Designing an antibody against a DUF2283 domain-containing protein

Our target is a DUF2283 domain-containing protein from Desulfurococcaceae, or possibly one domain of it. The site spans several strands and their adjoining loops, where hydrophobic side chains lie among polar and charged ones, many of them acidic.

Here is the target: MEKKYFIENLGNVWIEYDRQNDILYLHFTTEIGDADEEVLSEDGDVVFRLKEGRLISVMVLNFSEKIGGTII

And here is the starting antibody Fv: VH: EVQLVQSGAEVKKPGSSVKVSCKASGGDFLLSFISWVRQAPGQGLEWMGGIIPVIGKANYAQKFQGRVTITADESTSTAYMELSSLRSEDTAVYYCARSRLAGPGGAPSWGQGTLVTVSS VL: NFMLTQPHSVSESPGKTVTISCTRSSGSFGNYGAYWYQQRPGSAPTTVIYRNNERASGVPDRFSGSIDSSSNSASLTISGLKTEDEADYYCQSSDTPFTNWVFGGGTKLTVL

Modelled complex:
Amino acid sequence: MEKKYFIENLGNVWIEYDRQNDILYLHFTTEIGDADEEVLSEDGDVVFRLKEGRLISVMVLNFSEKIGGTII
Amino acid sequence: EVQLVQSGAEVKKPGSSVKVSCKASGGDFLLSFISWVRQAPGQGLEWMGGIIPVIGKANYAQKFQGRVTITADESTSTAYMELSSLRSEDTAVYYCARSRLAGPGGAPSWGQGTLVTVSS
Amino acid sequence: NFMLTQPHSVSESPGKTVTISCTRSSGSFGNYGAYWYQQRPGSAPTTVIYRNNERASGVPDRFSGSIDSSSNSASLTISGLKTEDEADYYCQSSDTPFTNWVFGGGTKLTVL
Repeated sequence: MEKKYFIENLGNVWIEYDRQNDILYLHFTTEIGDADEEVLSEDGDVVFRLKEGRLISVMVLNFSEKIGGTII
Repeated sequence: EVQLVQSGAEVKKPGSSVKVSCKASGGDFLLSFISWVRQAPGQGLEWMGGIIPVIGKANYAQKFQGRVTITADESTSTAYMELSSLRSEDTAVYYCARSRLAGPGGAPSWGQGTLVTVSS
Repeated sequence: NFMLTQPHSVSESPGKTVTISCTRSSGSFGNYGAYWYQQRPGSAPTTVIYRNNERASGVPDRFSGSIDSSSNSASLTISGLKTEDEADYYCQSSDTPFTNWVFGGGTKLTVL
């Protein structure tokens, strides 16, 4: 069964990289939001961060491995 | 509600190591940040490091780099902090704290603390 | 790297209001938030405020948190002070979403 998450405004997408934990954040709000739910993807690669059912950010775990390189 | 139960008090000699456990019940252990904080007698709180179990990567405060090892065992929902080369100034209460990966995290829940006494 | 500076102590009478400040030396609270912990003598810390102004579960609404961007400071305000509020209070923030916690030096609140 396909899971769908609502994103209210794709015009506000911005990126934050946590080098220490190798996590890439894709944020769909203008500020770093306060999620009330976290959902791990089936393959374990991504955490969906939700507020009241709306997707406010996505965490891409082990990001440098997924782009085939080391981030300097 | 998340509850954190830590292992019991320890008395150690200088130069030895101590390993403190922190068992979580409730919540999603995998989607957590487990932090370790110590407090020497009469002193403030000092962050030692932490781990995100889903990625298995520990992060350490610079002061403790090389002496502290933080691990997590998903199967038992237990985090561990091992401090080596103990000195008298390592006498402190050691706390674990757990936050959700709802960054900037939810309200941390705190363990009861583990007294580690280092004496000759 | 940044520091959090708190007053060493504050005191106030029962029923009154006290504010404990926490000044951040560099960077903004707004990205990672300010956290406040209460620690009574002989006890573990408990979370009072998270993400600047959110009360942890079970915390009375007489506790509140705020941020002042112009002074780059966080504040914990306790109204209707009770003798049970006498404790040490620590602020905390970080440079990253989760790791590298920095604590203030702590503030001893005395209720006289």

Residues are numbered sequentially along each chain. All the structures and binding changes here come from a computer's prediction of each variant's interface, and none is measured.

At the outset, the heavy chain covers target Leu40, Met59 and Leu61 and pairs a charge with target Glu38. The light chain reaches target Glu16, Tyr25, Ile32 and Asp34, and both chains hydrogen bond to target Gln20. We compare each trial with the best design so far, the baseline.

We begin in CDR-H2. Under heavy-chain Ile55→Asn, the predicted affinity hardly moves. Isoleucine rests against target Leu61, whereas asparagine hydrogen bonds to the backbone of target Asn21. A polar contact seems to compensate for a hydrophobic one, and we keep the starting design.

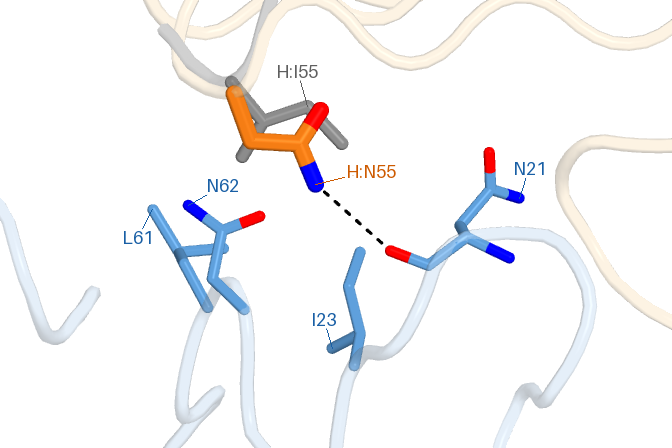
Heavy-chain Ile55→Asn, with the old side chain in gray, the new one in orange, and target Asn21, Ile23, Leu61 and Asn62 in blue. Each close-up shows one of several predicted models, with close polar atoms joined by dashes; the description keeps to bonds found in a majority of the models.

With heavy-chain Arg100→Lys in place in CDR-H3, the binder is predicted to match the baseline. Arginine lies against target Asp36 and forms a salt bridge with target Glu38. Lysine instead hydrogen bonds to the backbone of target Ala35, while the backbone of heavy-chain Leu101 picks up target Glu38. These polar arrangements look interchangeable, and arginine stays.

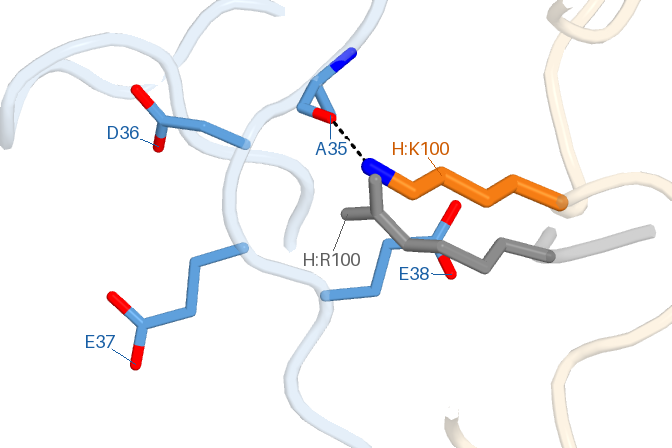
Heavy-chain Arg100→Lys beside target Ala35, Asp36 and Glu38.

Heavy-chain Lys57→Gln, in CDR-H2, appears inconsequential for predicted binding. Glutamine preserves the contact with target Asn21 but loses lysine's hydrogen bond to the backbone of target Gln20. Neither that bond nor the positive charge seems essential, and the baseline stands.

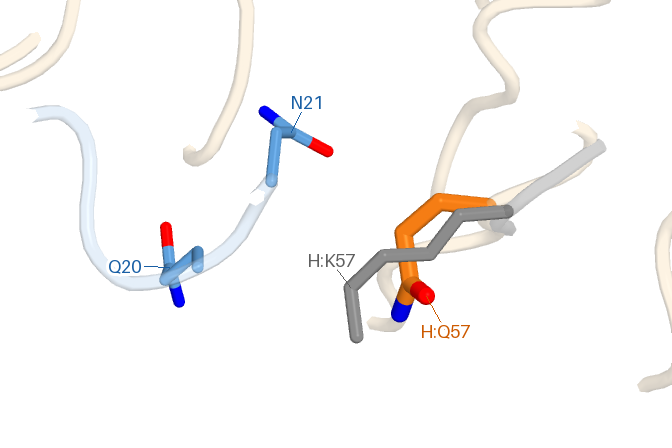
Heavy-chain Lys57→Gln with target Gln20 and Asn21.

The modelled interaction between the target and the light-chain Asn100→Arg variant is essentially unaffected. This CDR-L3 asparagine hydrogen bonds to target Gln20, while arginine finds no lasting partner. Other binder residues also hold that glutamine, which may cushion the loss. We keep asparagine.

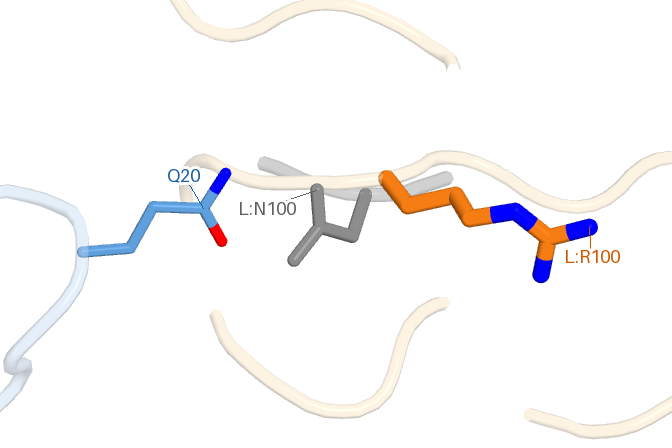
Light-chain Asn100→Arg near target Gln20.

Back in CDR-H2, the effect of heavy-chain Ile55→Ser on computed binding is neutral. The small serine gives up the packing against target Leu61 and only grazes target Asn62. Taken with the asparagine result, this suggests that isoleucine's hydrophobic contact contributes little. The baseline is unchanged.

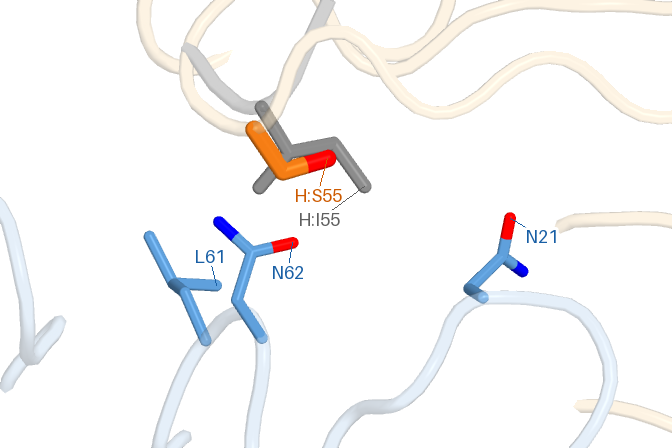
Heavy-chain Ile55→Ser among target Asn21, Leu61 and Asn62.

Now consider heavy-chain Leu101→Asp in CDR-H3: predicted binding stays put. Leucine sits against target Met59. Aspartate instead forms a salt bridge with target Arg49, but also presses close to the negative charge of target Glu38. The attraction may be offset by repulsion and lost packing, and we retain leucine.

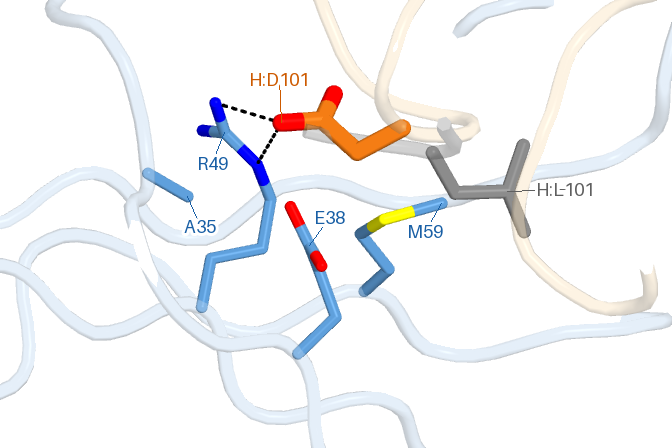
Heavy-chain Leu101→Asp with target Glu38, Arg49 and Met59.

Under light-chain Thr96→Ser, in CDR-L3, the expected affinity holds steady. Threonine only brushes target Gln20, and serine makes a hydrogen bond to target Asp18. Such a bond can be worth little when it replaces bonds to water, which may be the case here. We leave this substitution behind.

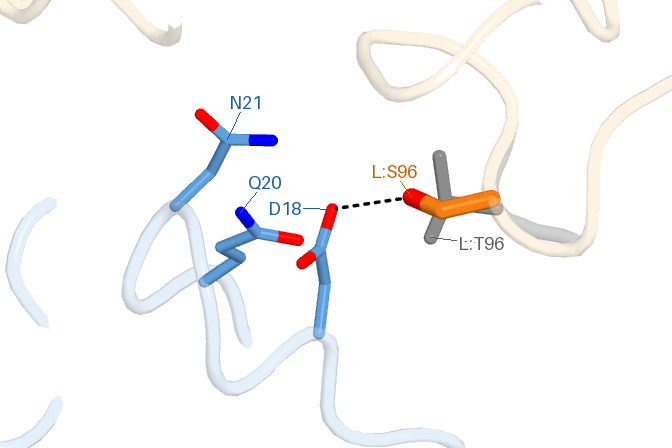
Light-chain Thr96→Ser alongside target Asp18, Gln20 and Asn21.

With heavy-chain Arg100→Asn in place, the modelled binder performs about as well as the baseline. The salt bridge to target Glu38 becomes a hydrogen bond, and contacts elsewhere are both gained and lost. A neutral polar side chain apparently suffices here, though the baseline keeps its arginine.

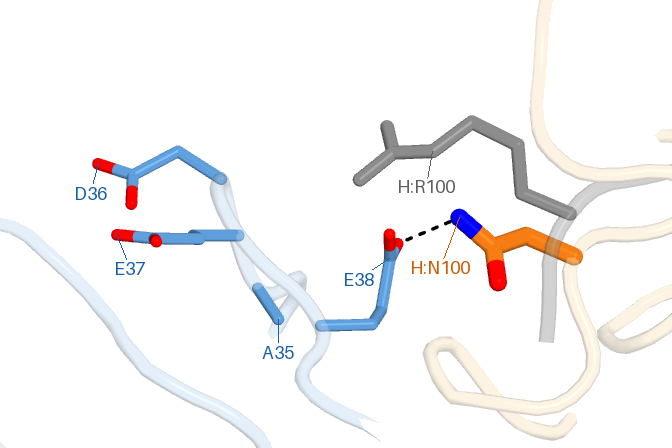
Heavy-chain Arg100→Asn next to target Ala35, Asp36 and Glu38.

Heavy-chain Ile34→Phe, in CDR-H1, seems to make no difference to predicted binding. Neither side chain has a stable contact with the target. Nearby, heavy-chain Leu31 gains packing against target Val47, with no evident net benefit, so we continue with the starting design.

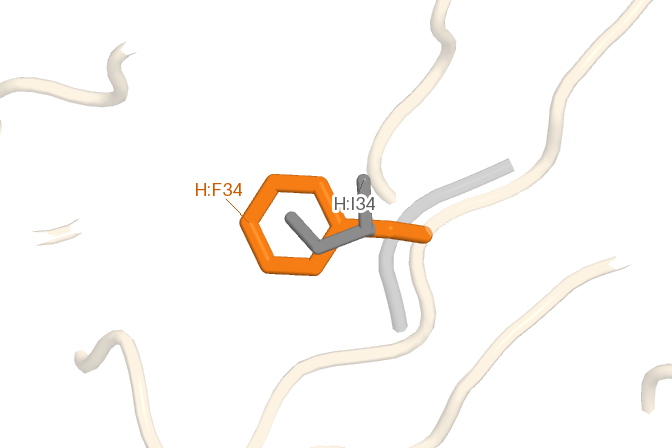
Heavy-chain Ile34→Phe, with no target residue close enough to draw.

The predicted interaction between the target and the heavy-chain Pro104→Leu variant benefits. Proline, in CDR-H3, scarcely reaches target Ile32, whereas leucine nestles against target Tyr25, Ile32, Arg49 and Met59. An aromatic ring, aliphatic side chains and the stem of an arginine all offer nonpolar surface, and leucine probably fills space that proline leaves open. This variant becomes the baseline.

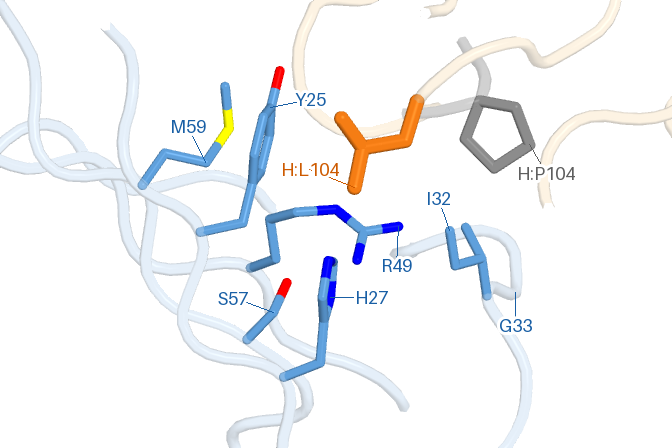
Heavy-chain Pro104→Leu among target Tyr25, Ile32, Arg49 and Met59.

The effect of heavy-chain Ile55→Phe on predicted binding is strongly negative. In this baseline, isoleucine touches target Ile23. The phenylalanine variant cannot be placed reliably on the target, so we have no new contacts to interpret. Since asparagine and serine are tolerated, the ring may simply be too bulky. Isoleucine remains.

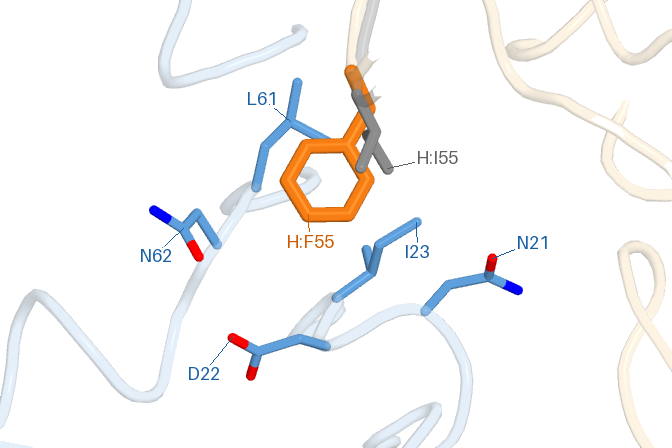
Heavy-chain Ile55→Phe with target Asn21, Ile23 and Leu61.

Take heavy-chain Pro108→Glu in CDR-H3: computed binding goes up. Neither residue steadily engages the target. Elsewhere, target Glu38 gains a hydrogen bond from the backbone of heavy-chain Ala102 and loses its salt bridge with heavy-chain Arg100. Replacing a rigid proline might let the loop settle differently, but the contacts do not establish the cause. We carry the glutamate forward.

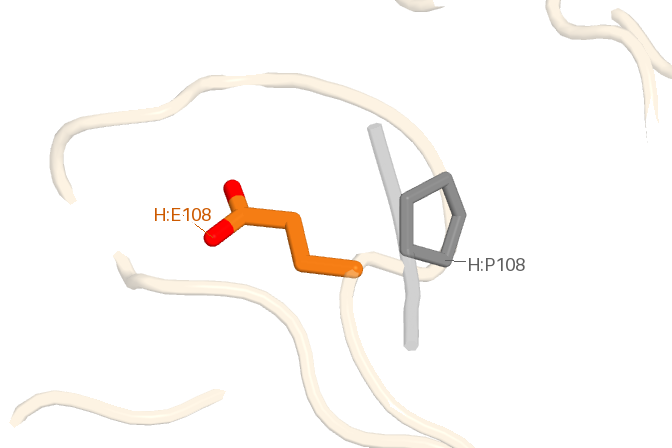
Heavy-chain Pro108→Glu, with no target residue within drawing range.

Under heavy-chain Leu104→Tyr, the predicted affinity moves downward. Tyrosine still touches target Ile32 and Arg49, and adds a hydrogen bond to that arginine, but it loses leucine's packing against target Tyr25 and Met59. The long, flat side chain seems a poorer fit for this patch, so leucine stays.

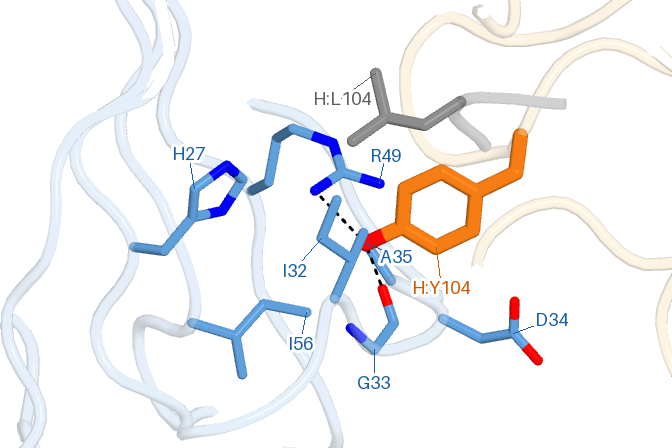
Heavy-chain Leu104→Tyr near target His27, Ile32 and Arg49.

With heavy-chain Gly56→Asp in place in CDR-H2, the binder is predicted to outperform the baseline. This position has no persistent target contact before or after, and the contact gained is elsewhere, a hydrogen bond from light-chain Arg51 to the backbone of target Ile32. Aspartate might restrain the loop, but the gain is largely unexplained. It joins the baseline.

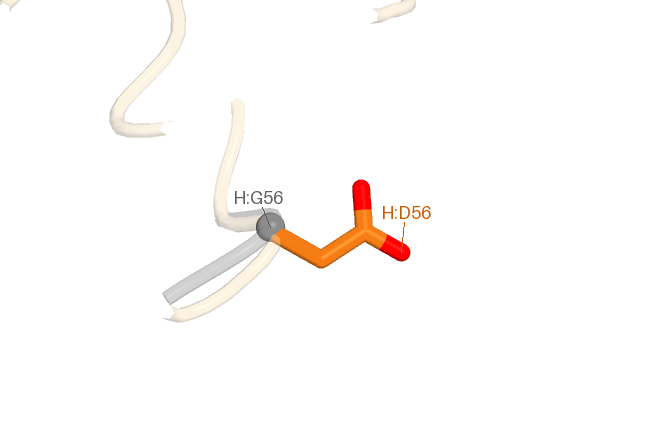
Heavy-chain Gly56→Asp, with no target residue near enough to show.

Heavy-chain Arg100→Ile appears highly detrimental to modelled binding. In the current baseline, arginine lies against target Glu38 and hydrogen bonds to the backbone of target Ala35. Isoleucine keeps the packing but cannot make the bond. Lysine and asparagine, both tolerated in the starting design, each donate a hydrogen bond, so this acidic stretch probably needs a polar partner. We keep arginine.

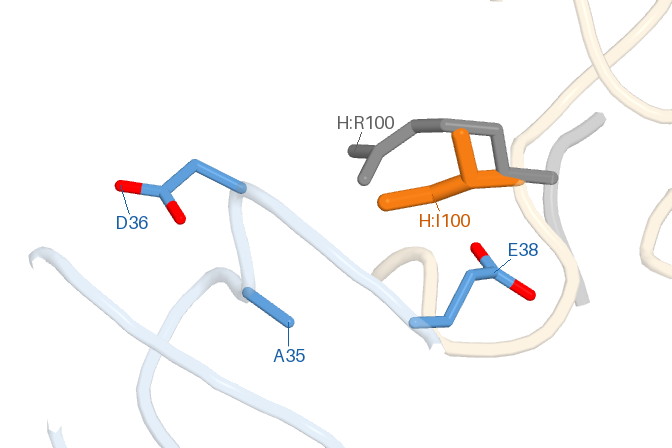
Heavy-chain Arg100→Ile beside target Ala35, Asp36 and Glu38.

The computed interaction between the target and the light-chain Asn31→Leu variant suffers. Asparagine, in CDR-L1, leans on target Ile32. Leucine does too, and also reaches target Trp14, while light-chain Tyr32 loses its own contact with target Ile32. Disturbing that neighbour may outweigh the added packing, although the contacts leave this uncertain. Asparagine is retained.

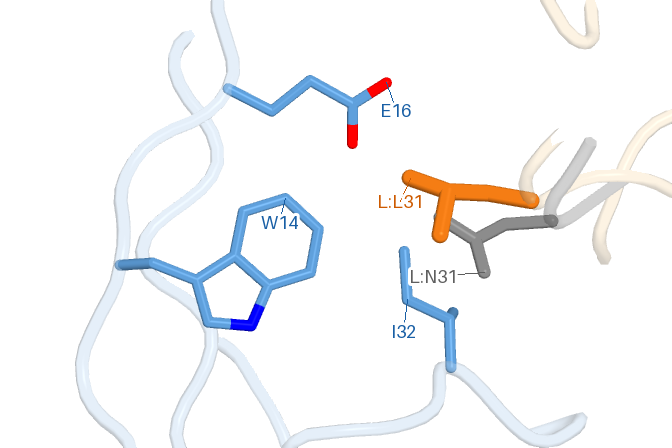
Light-chain Asn31→Leu with target Trp14, Glu16 and Ile32.

The effect of heavy-chain Leu104→Pro on expected binding is sharply negative. Restoring the starting residue removes the packing against target Tyr25 and Met59 and leaves only a glancing touch on target Arg49. As with tyrosine, leaving that surface uncovered goes with a poorer prediction. The baseline keeps leucine.

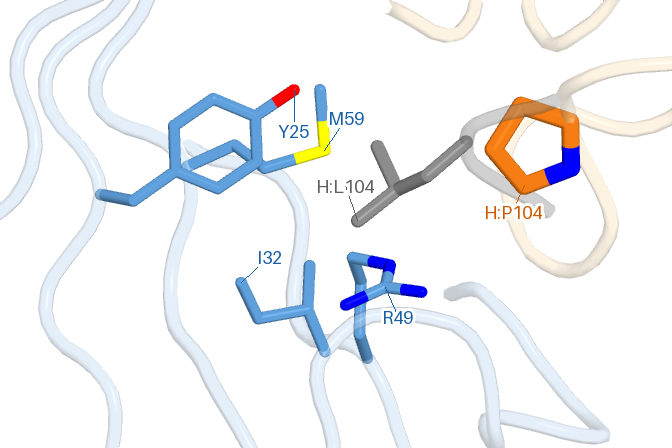
Heavy-chain Leu104→Pro among target Tyr25, Ile32, Arg49 and Met59.

Turn to heavy-chain Leu31→Gln in CDR-H1: predicted binding goes down. Both side chains lie against target Glu38 and Leu40, but a polar amide is probably a poorer partner for the target's leucine. Light-chain Arg51 also loses its hydrogen bond to the backbone of target Ile32. We set this substitution aside.

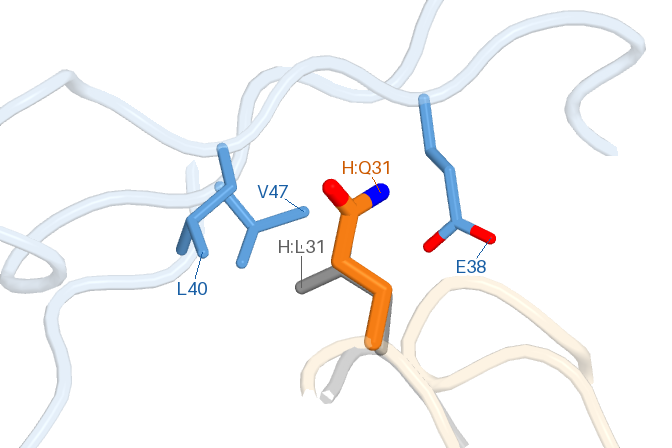
Heavy-chain Leu31→Gln next to target Glu38, Leu40 and Val47.

The best design overall therefore carries heavy-chain Gly56→Asp, Pro104→Leu and Pro108→Glu. It is predicted to bind far better than the start, and its interface is modelled with confidence.

Here is its sequence: VH: EVQLVQSGAEVKKPGSSVKVSCKASGGDFLLSFISWVRQAPGQGLEWMGGIIPVIDKANYAQKFQGRVTITADESTSTAYMELSSLRSEDTAVYYCARSRLAGLGGAESWGQGTLVTVSS VL: NFMLTQPHSVSESPGKTVTISCTRSSGSFGNYGAYWYQQRPGSAPTTVIYRNNERASGVPDRFSGSIDSSSNSASLTISGLKTEDEADYYCQSSDTPFTNWVFGGGTKLTVL

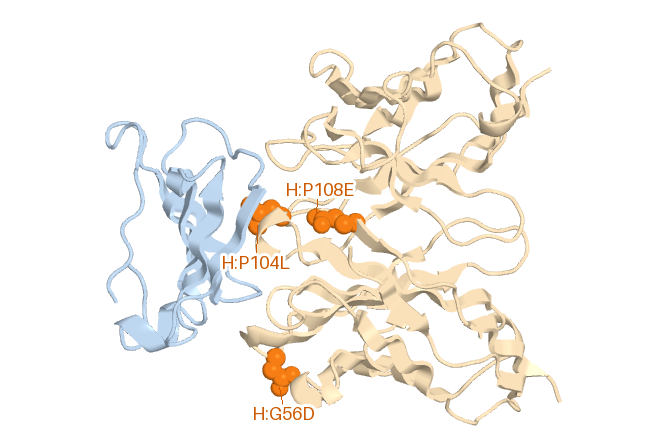
The whole final complex, with the target in pale blue, the binder in pale orange, and side chains that differ from the start as orange spheres.

So what does this target want? Most clearly, the predictions favor a branched hydrophobic side chain, leucine, at heavy-chain 104, against target Tyr25, Arg49 and Met59. They favor a hydrogen bond donor at heavy-chain 100, near target Ala35 and Glu38, along with leucine at heavy-chain 31 against target Leu40 and the small polar asparagine at light-chain 31. They also prefer aspartate at heavy-chain 56 and glutamate at heavy-chain 108, apparently for indirect reasons.

Around these positions, the modelled interface rests on heavy-chain Val54 and light-chain Phe98 for hydrophobic packing, heavy-chain Asn59 for hydrogen bonds to target Gln20 and Asn21, and light-chain Arg51 for a salt bridge with target Asp34, though no trial varies them.

The predictions argue against proline or tyrosine at heavy-chain 104, isoleucine at heavy-chain 100, a bulky ring at heavy-chain 55, glutamine at heavy-chain 31 and leucine at light-chain 31. They favor a binder that covers the target's nonpolar patch with a side chain of the right shape while keeping a polar partner for the acidic stretch beside it.